The target was a DUF4183 domain-containing protein from Paenibacillus. Its binding site was a largely hydrophobic surface of strands and neighbouring loops, which a 126-residue nanobody approached with its third complementarity-determining region (CDR3).

Target sequence: MRLKRKKRIRKTKHSGSLRILQAKTAVFVTFSDGIRRIYRNRDQDPSYGRVRIPDPRTVSYMNLFVNAVLQPSSVYRVSRGKLRLRSPELPEKGVPIMLQFVTILGKHSRGCRGRKTATTCRSPHKVR

Starting nanobody: QVQLVESGGGLVQAGGSLRLSCAASGLTFSRIVMAWFRRAPGKEREFVAAIDWIGGTTYYADSVKGRFTISRDHAKNTVSLQMNSLRPEDTAVYYCAATQFFLELVLRNYKFYAYWGQGTRVTVSA

Modelled complex:
């Protein structure tokens, strides 16, 4: 009776195994002028890519980095095509502002192979 | 909190070699890039090399490619820079730095690194 429970728990741990999900990342990069709180798609530095700021509801989460420091969500707002800084102090001129968008790709074992409804397999793809 | 400490600097003749080491503490081992930058007198910090801490992908400045090798040791929480075929223009203070960003163009710009060591001096005499 002293050790009887250990064997069942250890053998059935299969149901708790983790699966690593894929993530799609895009990054909007700009530099502060020391004055502005509002940044739009055209303010992006093209040497770091051409990312349009998405509607926040279309991504899994976002991170804002100012001067390479992660910012709490309470100090900024994002809408499609727009970033607004709400922090008490503005970033100094020349400070990098980096808005990262992460989309976690959903259940990769949805059983698309052999399924009858192609729309289910194309949910992240959108049927057009 | 986060601490980065460099060692291994010194005086060396042109054509010689040095190995720099950076001891890291307080960093998470996921989602970080470790890098070396250098600063010659009167100049801004210049990118030298970077390594993705987990994945092991390496990046080099064109001026050091083929001569310098960046590596990491997970057990010792260190990043090293092996510098071979040293030239007088490699003379600088070398800094270890860390960032959470993985975009290659960002990795080469010192302004995107939040954590820095105090530096170790390398002097290459003619």
């Amino acid at each position: 009776m002293r050790l009887k429970r250990k064997k069942r728990i250890r053998k059935t741990k299969h149901s708790g195994s983790l699966r690593i999900l894929q993530a799609k990342t895009a990054v909007f990069v700009t530099f502060s002028d020391g004055i502005r709180r509002i940044y739009r798609n055209r303010d992006q530095d093209p040497s770091y890519g051409r990312v349009r700021i998405p509607d926040p509801r279309t991504v899994s989460y976002m991170n804002l980095f100012v001067n390479a420091v992660l910012q709490p969500s309470s100090v900024y707002r994002v809408s499609r095509g727009k970033l607004r800084l709400r922090s008490p102090e503005l970033p100094e001129k020349g400070v990098p502002i980096m808005l990262q968008f992460v989309t976690i790709l959903g259940k990769h074992s949805r059983g698309c192979r052999g399924r009858k409804t192609a729309t289910t397999c194309r949910s992240p793809h959108k049927v057009r | 909190q986060v601490q980065l400490v460099e060692s291994g600097g010194g005086l060396v003749q042109a054509g010689g070699s040095l190995r720099l080491s950076c001891a890291a503490s307080g960093l998470t081992f996921s989602r970080i890039v470790m890098a070396w930058f250098r600063r010659a007198p009167g100049k801004e910090r210049e990118f030298v090399a970077a390594i993705d801490w987990i994945g092991g992908t390496t990046y080099y400045a064109d001026s050091v490619k083929g001569r310098f090798t960046i590596s990491r040791d997970h057990a010792k929480n260190t990043v090293s820079l092996q510098m071979n075929s040293l030239r007088p223009e490699d003379t600088a203070v070398y800094y270890c730095a860390a960032t959470q960003f993985f975009l290659e163009l960002v990795l080469r710009n010192y302004k995107f690194y939040a954590y820095w060591g105090q530096g170790t001096r390398v002097t290459v005499s003619a």

Residues are numbered sequentially along each chain, without an antibody numbering scheme. All structures and binding effects here are model predictions, and experiments might show otherwise.

## Variant 1

The first change was binder phenylalanine 112 to leucine. The ring had rested against target Val29, Phe31, Tyr48, Pro96 and Met98. Predicted binding with leucine worsened greatly. No reliable pose emerged, suggesting that the smaller side chain could not span this broad patch.

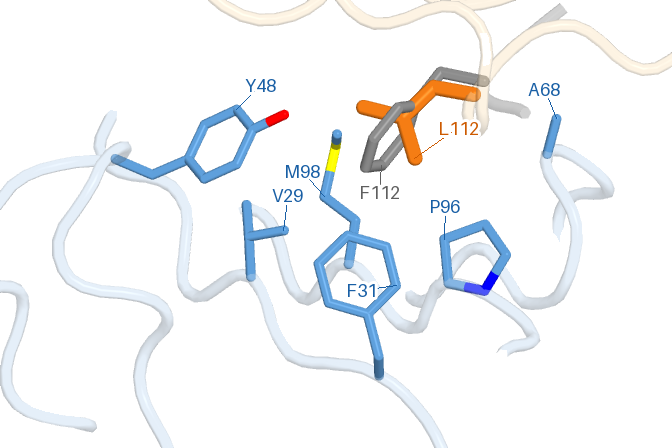
Phenylalanine 112 (gray, old) to leucine (orange, new), with target residues including Phe31, Tyr48 and Pro96 in blue. These views use one predicted model apiece and draw its polar contacts as dashes; the discussion ignores those that don't recur across predictions.

## Variant 2

Binder phenylalanine 101, which touched target Phe65 and Met98, was changed to leucine. In the model, this variant seemed to bind more strongly than the starting design, and it became the running best. Leucine kept both contacts, although binder Phe112 lost target Met98. An aliphatic side chain may have fitted here more easily than a ring.

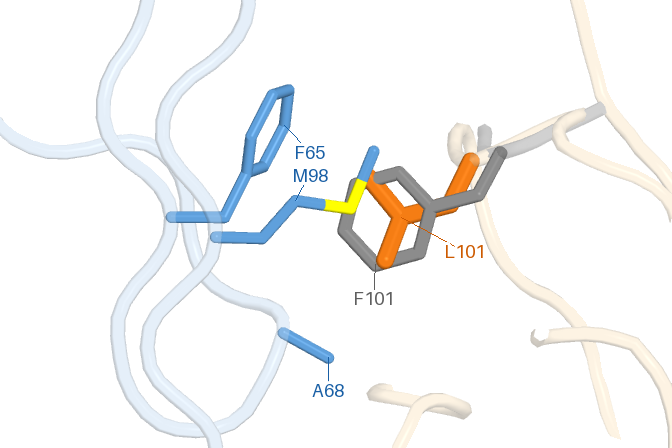
Phenylalanine 101 to leucine, beside target Phe65, Ala68 and Met98.

## Variant 3

Three binder changes came together: valine 106 to isoleucine, asparagine 109 to tyrosine and phenylalanine 112 to arginine. All three old residues had touched target Tyr48, the asparagine through a hydrogen bond. The predicted outcome was a large loss of binding, with no dependable pose. Placing a charge on the hydrophobic patch was one plausible cause, though it was not tested alone.

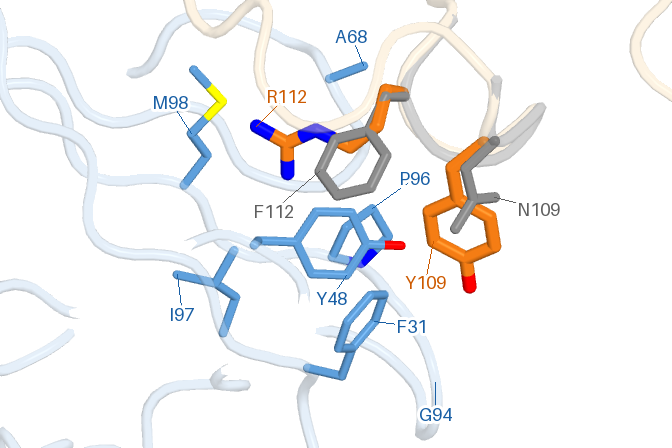
Phenylalanine 112 to arginine and asparagine 109 to tyrosine, overlaid on the earlier pose near target Phe31 and Tyr48.

## Variant 4

This variant changed binder isoleucine 32 to lysine, leucine 101 to isoleucine, phenylalanine 102 to aspartate and leucine 105 to isoleucine. Ile32, in CDR1, had no steady contact. Leu101 had touched target Phe65 and Met98, Phe102 had grazed target Gln100, and Leu105 had met target Tyr48. Compared with the running best, the variant showed a large gain in predicted affinity, and all four changes were kept.

Asp102 formed a salt bridge with target Lys7, while Ile101 added target Ala68 and Ile105 added target Leu3. Binder Leu103 and Phe112 both gained target Met98, and Lys32 found no partner. Charge pairing and fuller packing may both have helped, but their shares could not be separated.

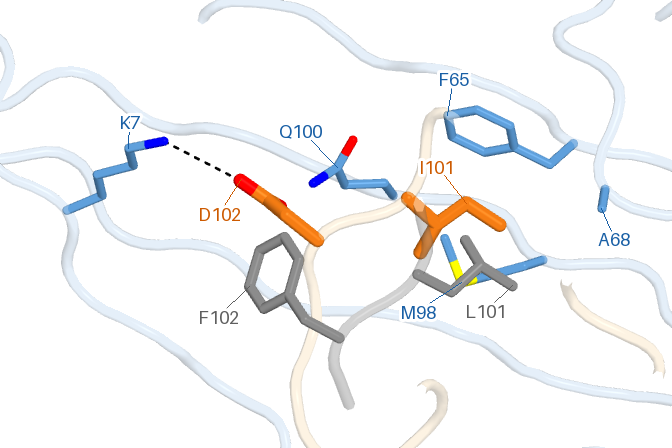
Leucine 101 to isoleucine and phenylalanine 102 to aspartate, with target Lys7, Phe65, Ala68 and Met98.

## Variant 5

Binder tyrosine 59, a CDR2 residue without steady target contact, was changed to aspartate. With this change included, the binder was expected to underperform the running best. Aspartate made no steady contact either, but the pose shifted. Binder Ile101 traded target Ala68 for Val27 and Gln100, and binder Leu103 and Ile105 lost target Met98 and Tyr48, respectively. The contacts did not explain why it moved.

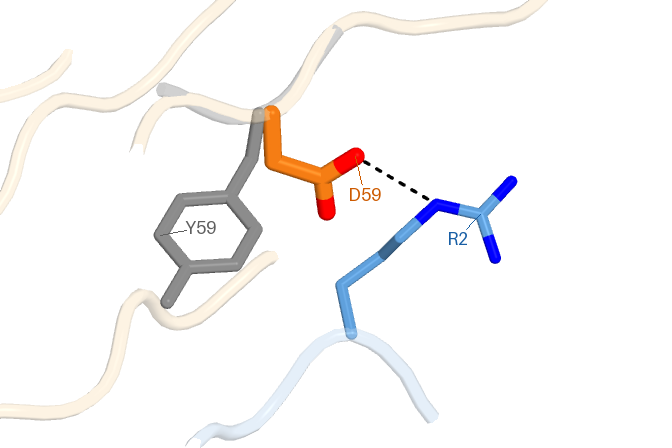
Tyrosine 59 to aspartate, with target Arg2 and the old binder overlaid on the new pose.

## Variant 6

The binder changes were glutamate 104 to asparagine, lysine 111 to arginine and phenylalanine 112 to valine. Glu104 had brushed target Arg5, Lys111 had lain on target Pro96, and Phe112 had covered its hydrophobic patch. When these changes went in, computed affinity fell sharply. The complex could not be placed with confidence, perhaps because valine was too short to replace the ring.

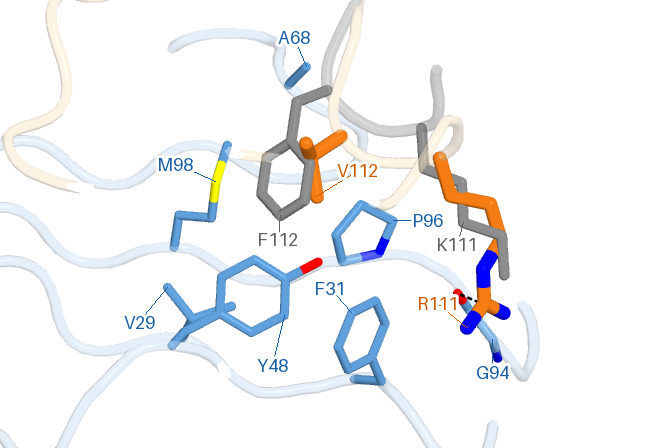
Phenylalanine 112 to valine and lysine 111 to arginine, near target Phe31, Tyr48 and Pro96.

## Variant 7

Binder lysine 111, lying against target Pro96, was changed to leucine. Predicted binding held about level, and the running best was retained. Leucine also touched Pro96, which suggested that this contact needed a hydrocarbon surface more than a positive charge.

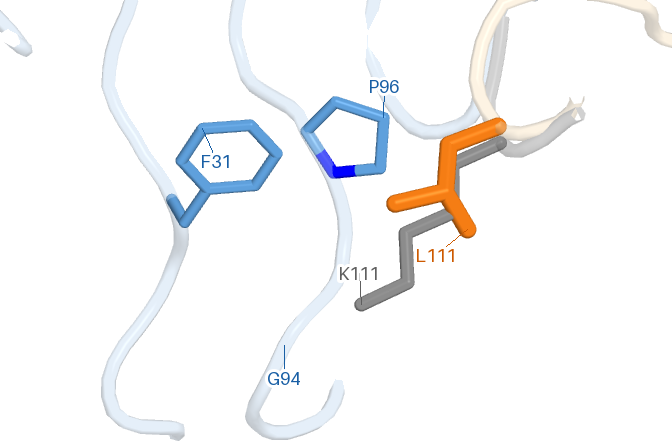
Lysine 111 to leucine, beside target Phe31, Gly94 and Pro96.

## Variant 8

This variant changed binder tyrosine 59 to glutamate, leucine 103 to alanine, isoleucine 105 to glutamate and phenylalanine 112 to methionine. Tyr59 had no steady partner, Leu103 had touched target Val27 and Met98, Ile105 target Leu3 and Tyr48, and Phe112 its usual patch. The modelled variant appeared to bind far less strongly than the running best and had no trustworthy pose. Disturbing several hydrophobic contacts at once was the likely cause.

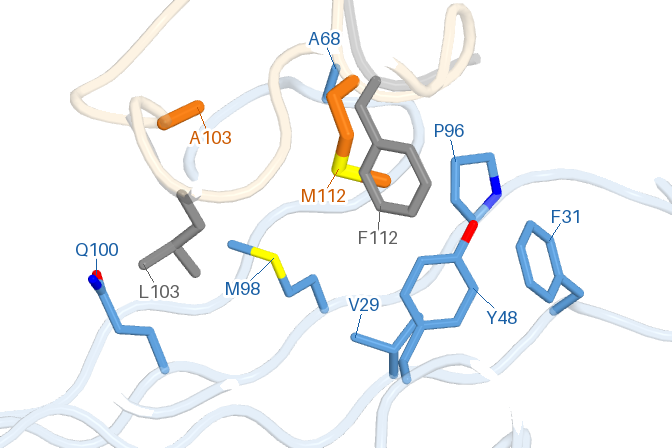
Phenylalanine 112 to methionine and leucine 103 to alanine, overlaid on the earlier pose near target Phe31, Tyr48 and Met98.

## Variant 9

Binder lysine 111, still against target Pro96, was changed to tryptophan. The computed outcome was a loss of binding. Tryptophan kept Pro96, reached target Phe31 and hydrogen-bonded to target Tyr48, but binder Phe112 lost target Val29 and Phe31. The bulky ring apparently gained its contacts at the expense of a more valuable neighbour.

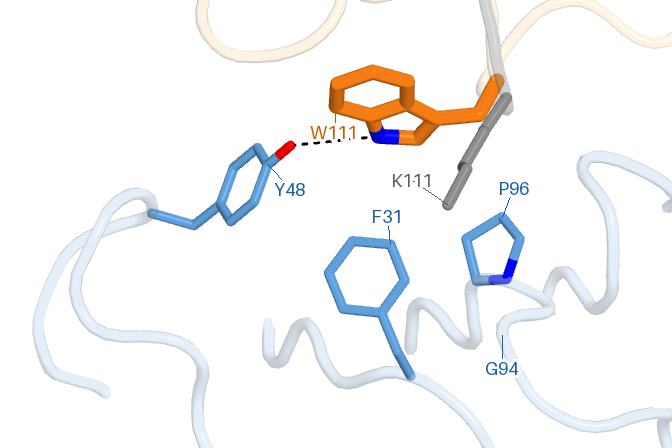
Lysine 111 to tryptophan, among target Phe31, Tyr48 and Pro96.

## Variant 10

The binder changes were glutamine 100 to isoleucine, aspartate 102 to leucine and asparagine 109 to tyrosine. The glutamine had skimmed target Phe65, Ala68 and Leu70, the aspartate had paired with target Lys7, and the asparagine had bonded to target Tyr48. Relative to the running best, the variant showed a large loss of predicted affinity. Its pose was uncertain, possibly because two polar interactions were disrupted together.

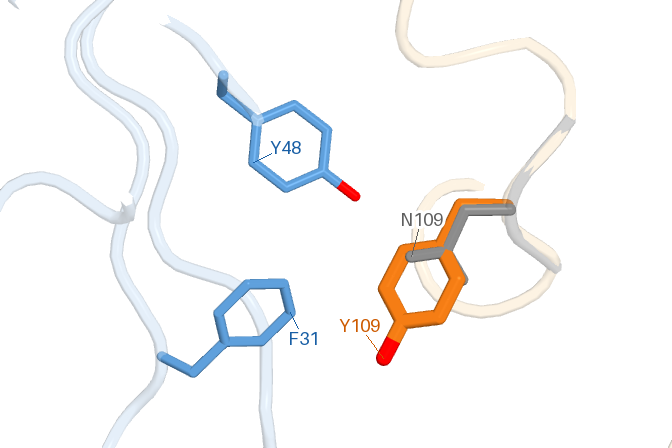
Asparagine 109 to tyrosine, overlaid on the earlier pose beside target Phe31 and Tyr48.

## Variant 11

This variant changed binder aspartate 102 to methionine, isoleucine 105 to leucine and tyrosine 113 to isoleucine. Asp102 had paired with target Lys7, Ile105 had touched target Leu3 and Tyr48, and Tyr113 had grazed target Ala68. Carrying these changes, the binder was predicted to fall far short of the running best. No reliable pose was found. Removing the charge may have mattered, as may losing a tyrosine that supported the loop.

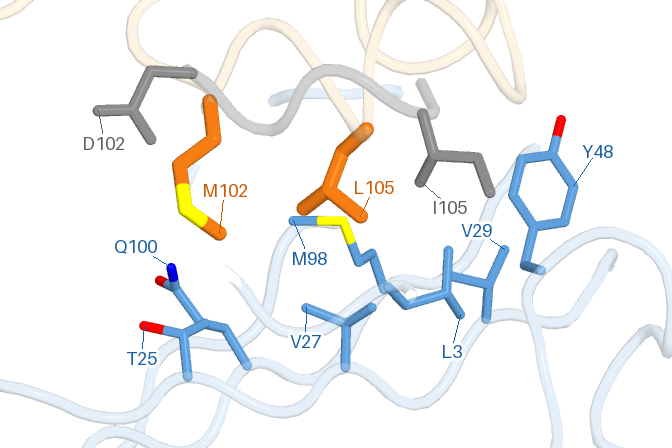
Isoleucine 105 to leucine and aspartate 102 to methionine, overlaid on the earlier pose near target Leu3, Tyr48 and Met98.

## Variant 12

The binder changes were glutamine 100 to valine, isoleucine 105 to phenylalanine and asparagine 109 to isoleucine. The glutamine had made only glancing contacts, while the other two had engaged target Tyr48. When these were introduced, predicted affinity fell.

Val100 touched target Phe65, Phe105 met target Tyr48 and Met98, and Ile109 lay against Tyr48 without a hydrogen bond. Binder Leu103, Val106 and Lys111 lost target Met98, Tyr48 and Pro96, respectively. The added hydrophobic surface seemingly did not repay those losses.

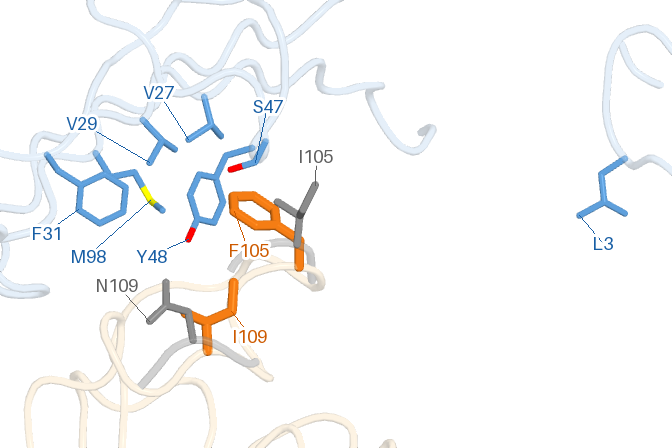
Isoleucine 105 to phenylalanine and asparagine 109 to isoleucine, near target Phe31, Tyr48 and Met98.

## Variant 13

This variant changed binder isoleucine 101 to leucine, glutamate 104 to tyrosine and asparagine 109 to histidine. Ile101 had touched target Phe65, Ala68 and Met98, Glu104 had brushed target Arg5, and Asn109 had bonded to target Tyr48. Modelled binding worsened greatly. Leu101 missed Ala68, Tyr104 found no steady partner, His109 touched Tyr48 without bonding, and binder Phe112 lost Met98. Any of these could have contributed.

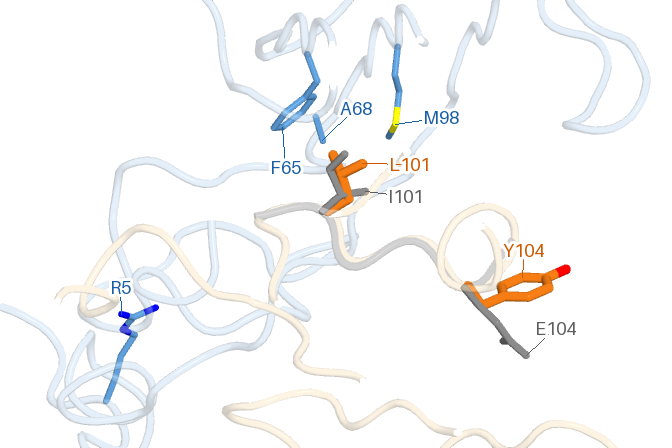
Isoleucine 101 to leucine and glutamate 104 to tyrosine, with target Arg5, Phe65, Ala68 and Met98.

## Variant 14

The binder changes were leucine 103 to histidine, asparagine 109 to aspartate, phenylalanine 112 to glutamate and alanine 114 to valine. On the target, the leucine had met Val27 and Met98, the asparagine Tyr48, the phenylalanine its hydrophobic patch, and the alanine Ala68. In the prediction, this variant seemed to bind far more weakly than the running best, with no credible pose. The cost of burying acidic groups against nonpolar surface was a possible reason.

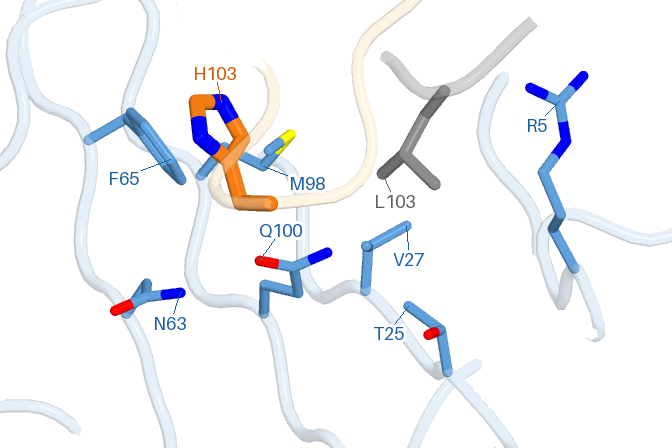
Leucine 103 to histidine, overlaid on the earlier pose near target Thr25, Val27 and Met98.

## Variant 15

This variant changed binder aspartate 52 to serine, leucine 103 to glutamate and lysine 111 to arginine. Asp52, in CDR2, had no steady contact, Leu103 had touched target Val27 and Met98, and Lys111 target Pro96. The predicted outcome was a gain in binding, and the variant became the running best.

Glu103 kept Val27 and hydrogen-bonded to target Thr25 and Gln100, while binder Val106 picked up Met98. Arg111 stayed on Pro96, and Ser52 had no partner. Glutamate plausibly suited this edge of the site, with its stem on nonpolar surface and its tip among polar groups, although it was not tested alone.

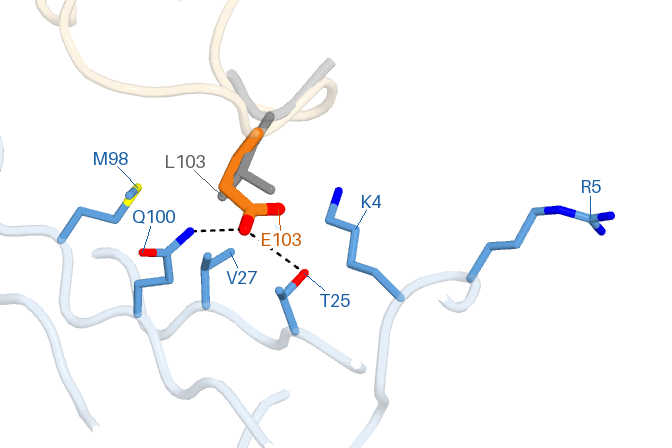
Leucine 103 to glutamate, with target Thr25, Val27, Met98 and Gln100.

## Variant 16

The binder changes were glutamine 100 to valine, arginine 111 to tyrosine, phenylalanine 112 to methionine and alanine 114 to tyrosine. The glutamine had by now formed a hydrogen bond to the backbone of target Leu70. The others had touched target Pro96, the hydrophobic patch and Ala68, respectively. Against the running best, the variant showed a large loss of computed affinity and no reliable pose. Losing the ring and the hydrogen bond, or crowding by the tyrosines, could have been responsible.

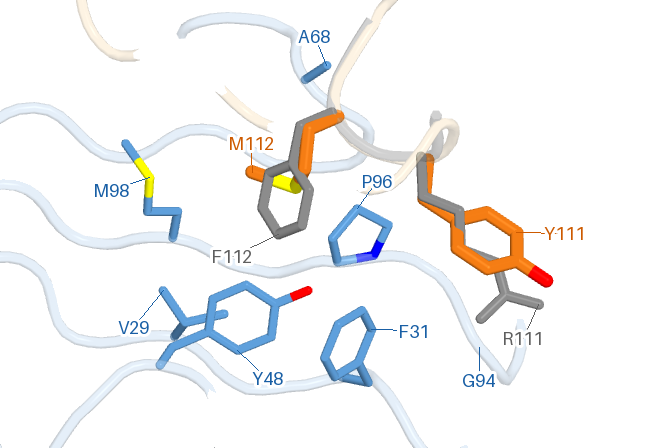
Phenylalanine 112 to methionine and arginine 111 to tyrosine, overlaid on the earlier pose near target Phe31, Tyr48 and Pro96.

## The resulting design

Variant 15 was the best overall and was predicted to bind far better than the starting nanobody. It carried Lys32, Ser52, Ile101, Asp102, Glu103, Ile105 and Arg111.

Final sequence: QVQLVESGGGLVQAGGSLRLSCAASGLTFSRKVMAWFRRAPGKEREFVAAISWIGGTTYYADSVKGRFTISRDHAKNTVSLQMNSLRPEDTAVYYCAATQIDEEIVLRNYRFYAYWGQGTRVTVSA

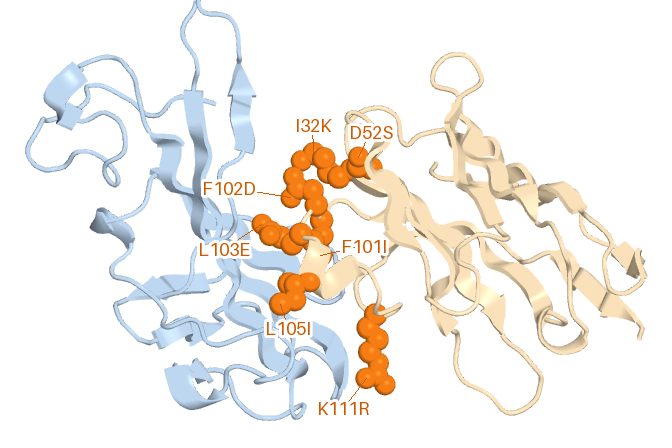
The final complex, with the target pale blue, the binder pale orange and side chains that differ from the start as orange spheres.

The predictions favored an interface carried by CDR3, with a hydrophobic core. Binder Phe112 covered target Val29, Phe31, Tyr48 and Pro96, and aliphatic Ile101 sat against target Phe65, Ala68 and Met98. Branched Ile105 and Val106 lay on target Tyr48, and small Ala114 met target Ala68. Binder position 111 accepted lysine, leucine or arginine.

Around that core, the predictions favored polar side chains with partners: binder Asn109 with target Tyr48, binder Glu103 with target Thr25 and Gln100, and binder Gln100 with the backbone of target Leu70. Binder Asp102 also appeared worth keeping, although its salt bridge was not among the final contacts.

The changes to avoid, by these predictions, were tryptophan at binder position 111, aspartate at 59, and any tested replacement of Phe112 or Asn109. Every variant lacking Phe112 fared far worse, whereas the case for Asn109 rested only on combined changes.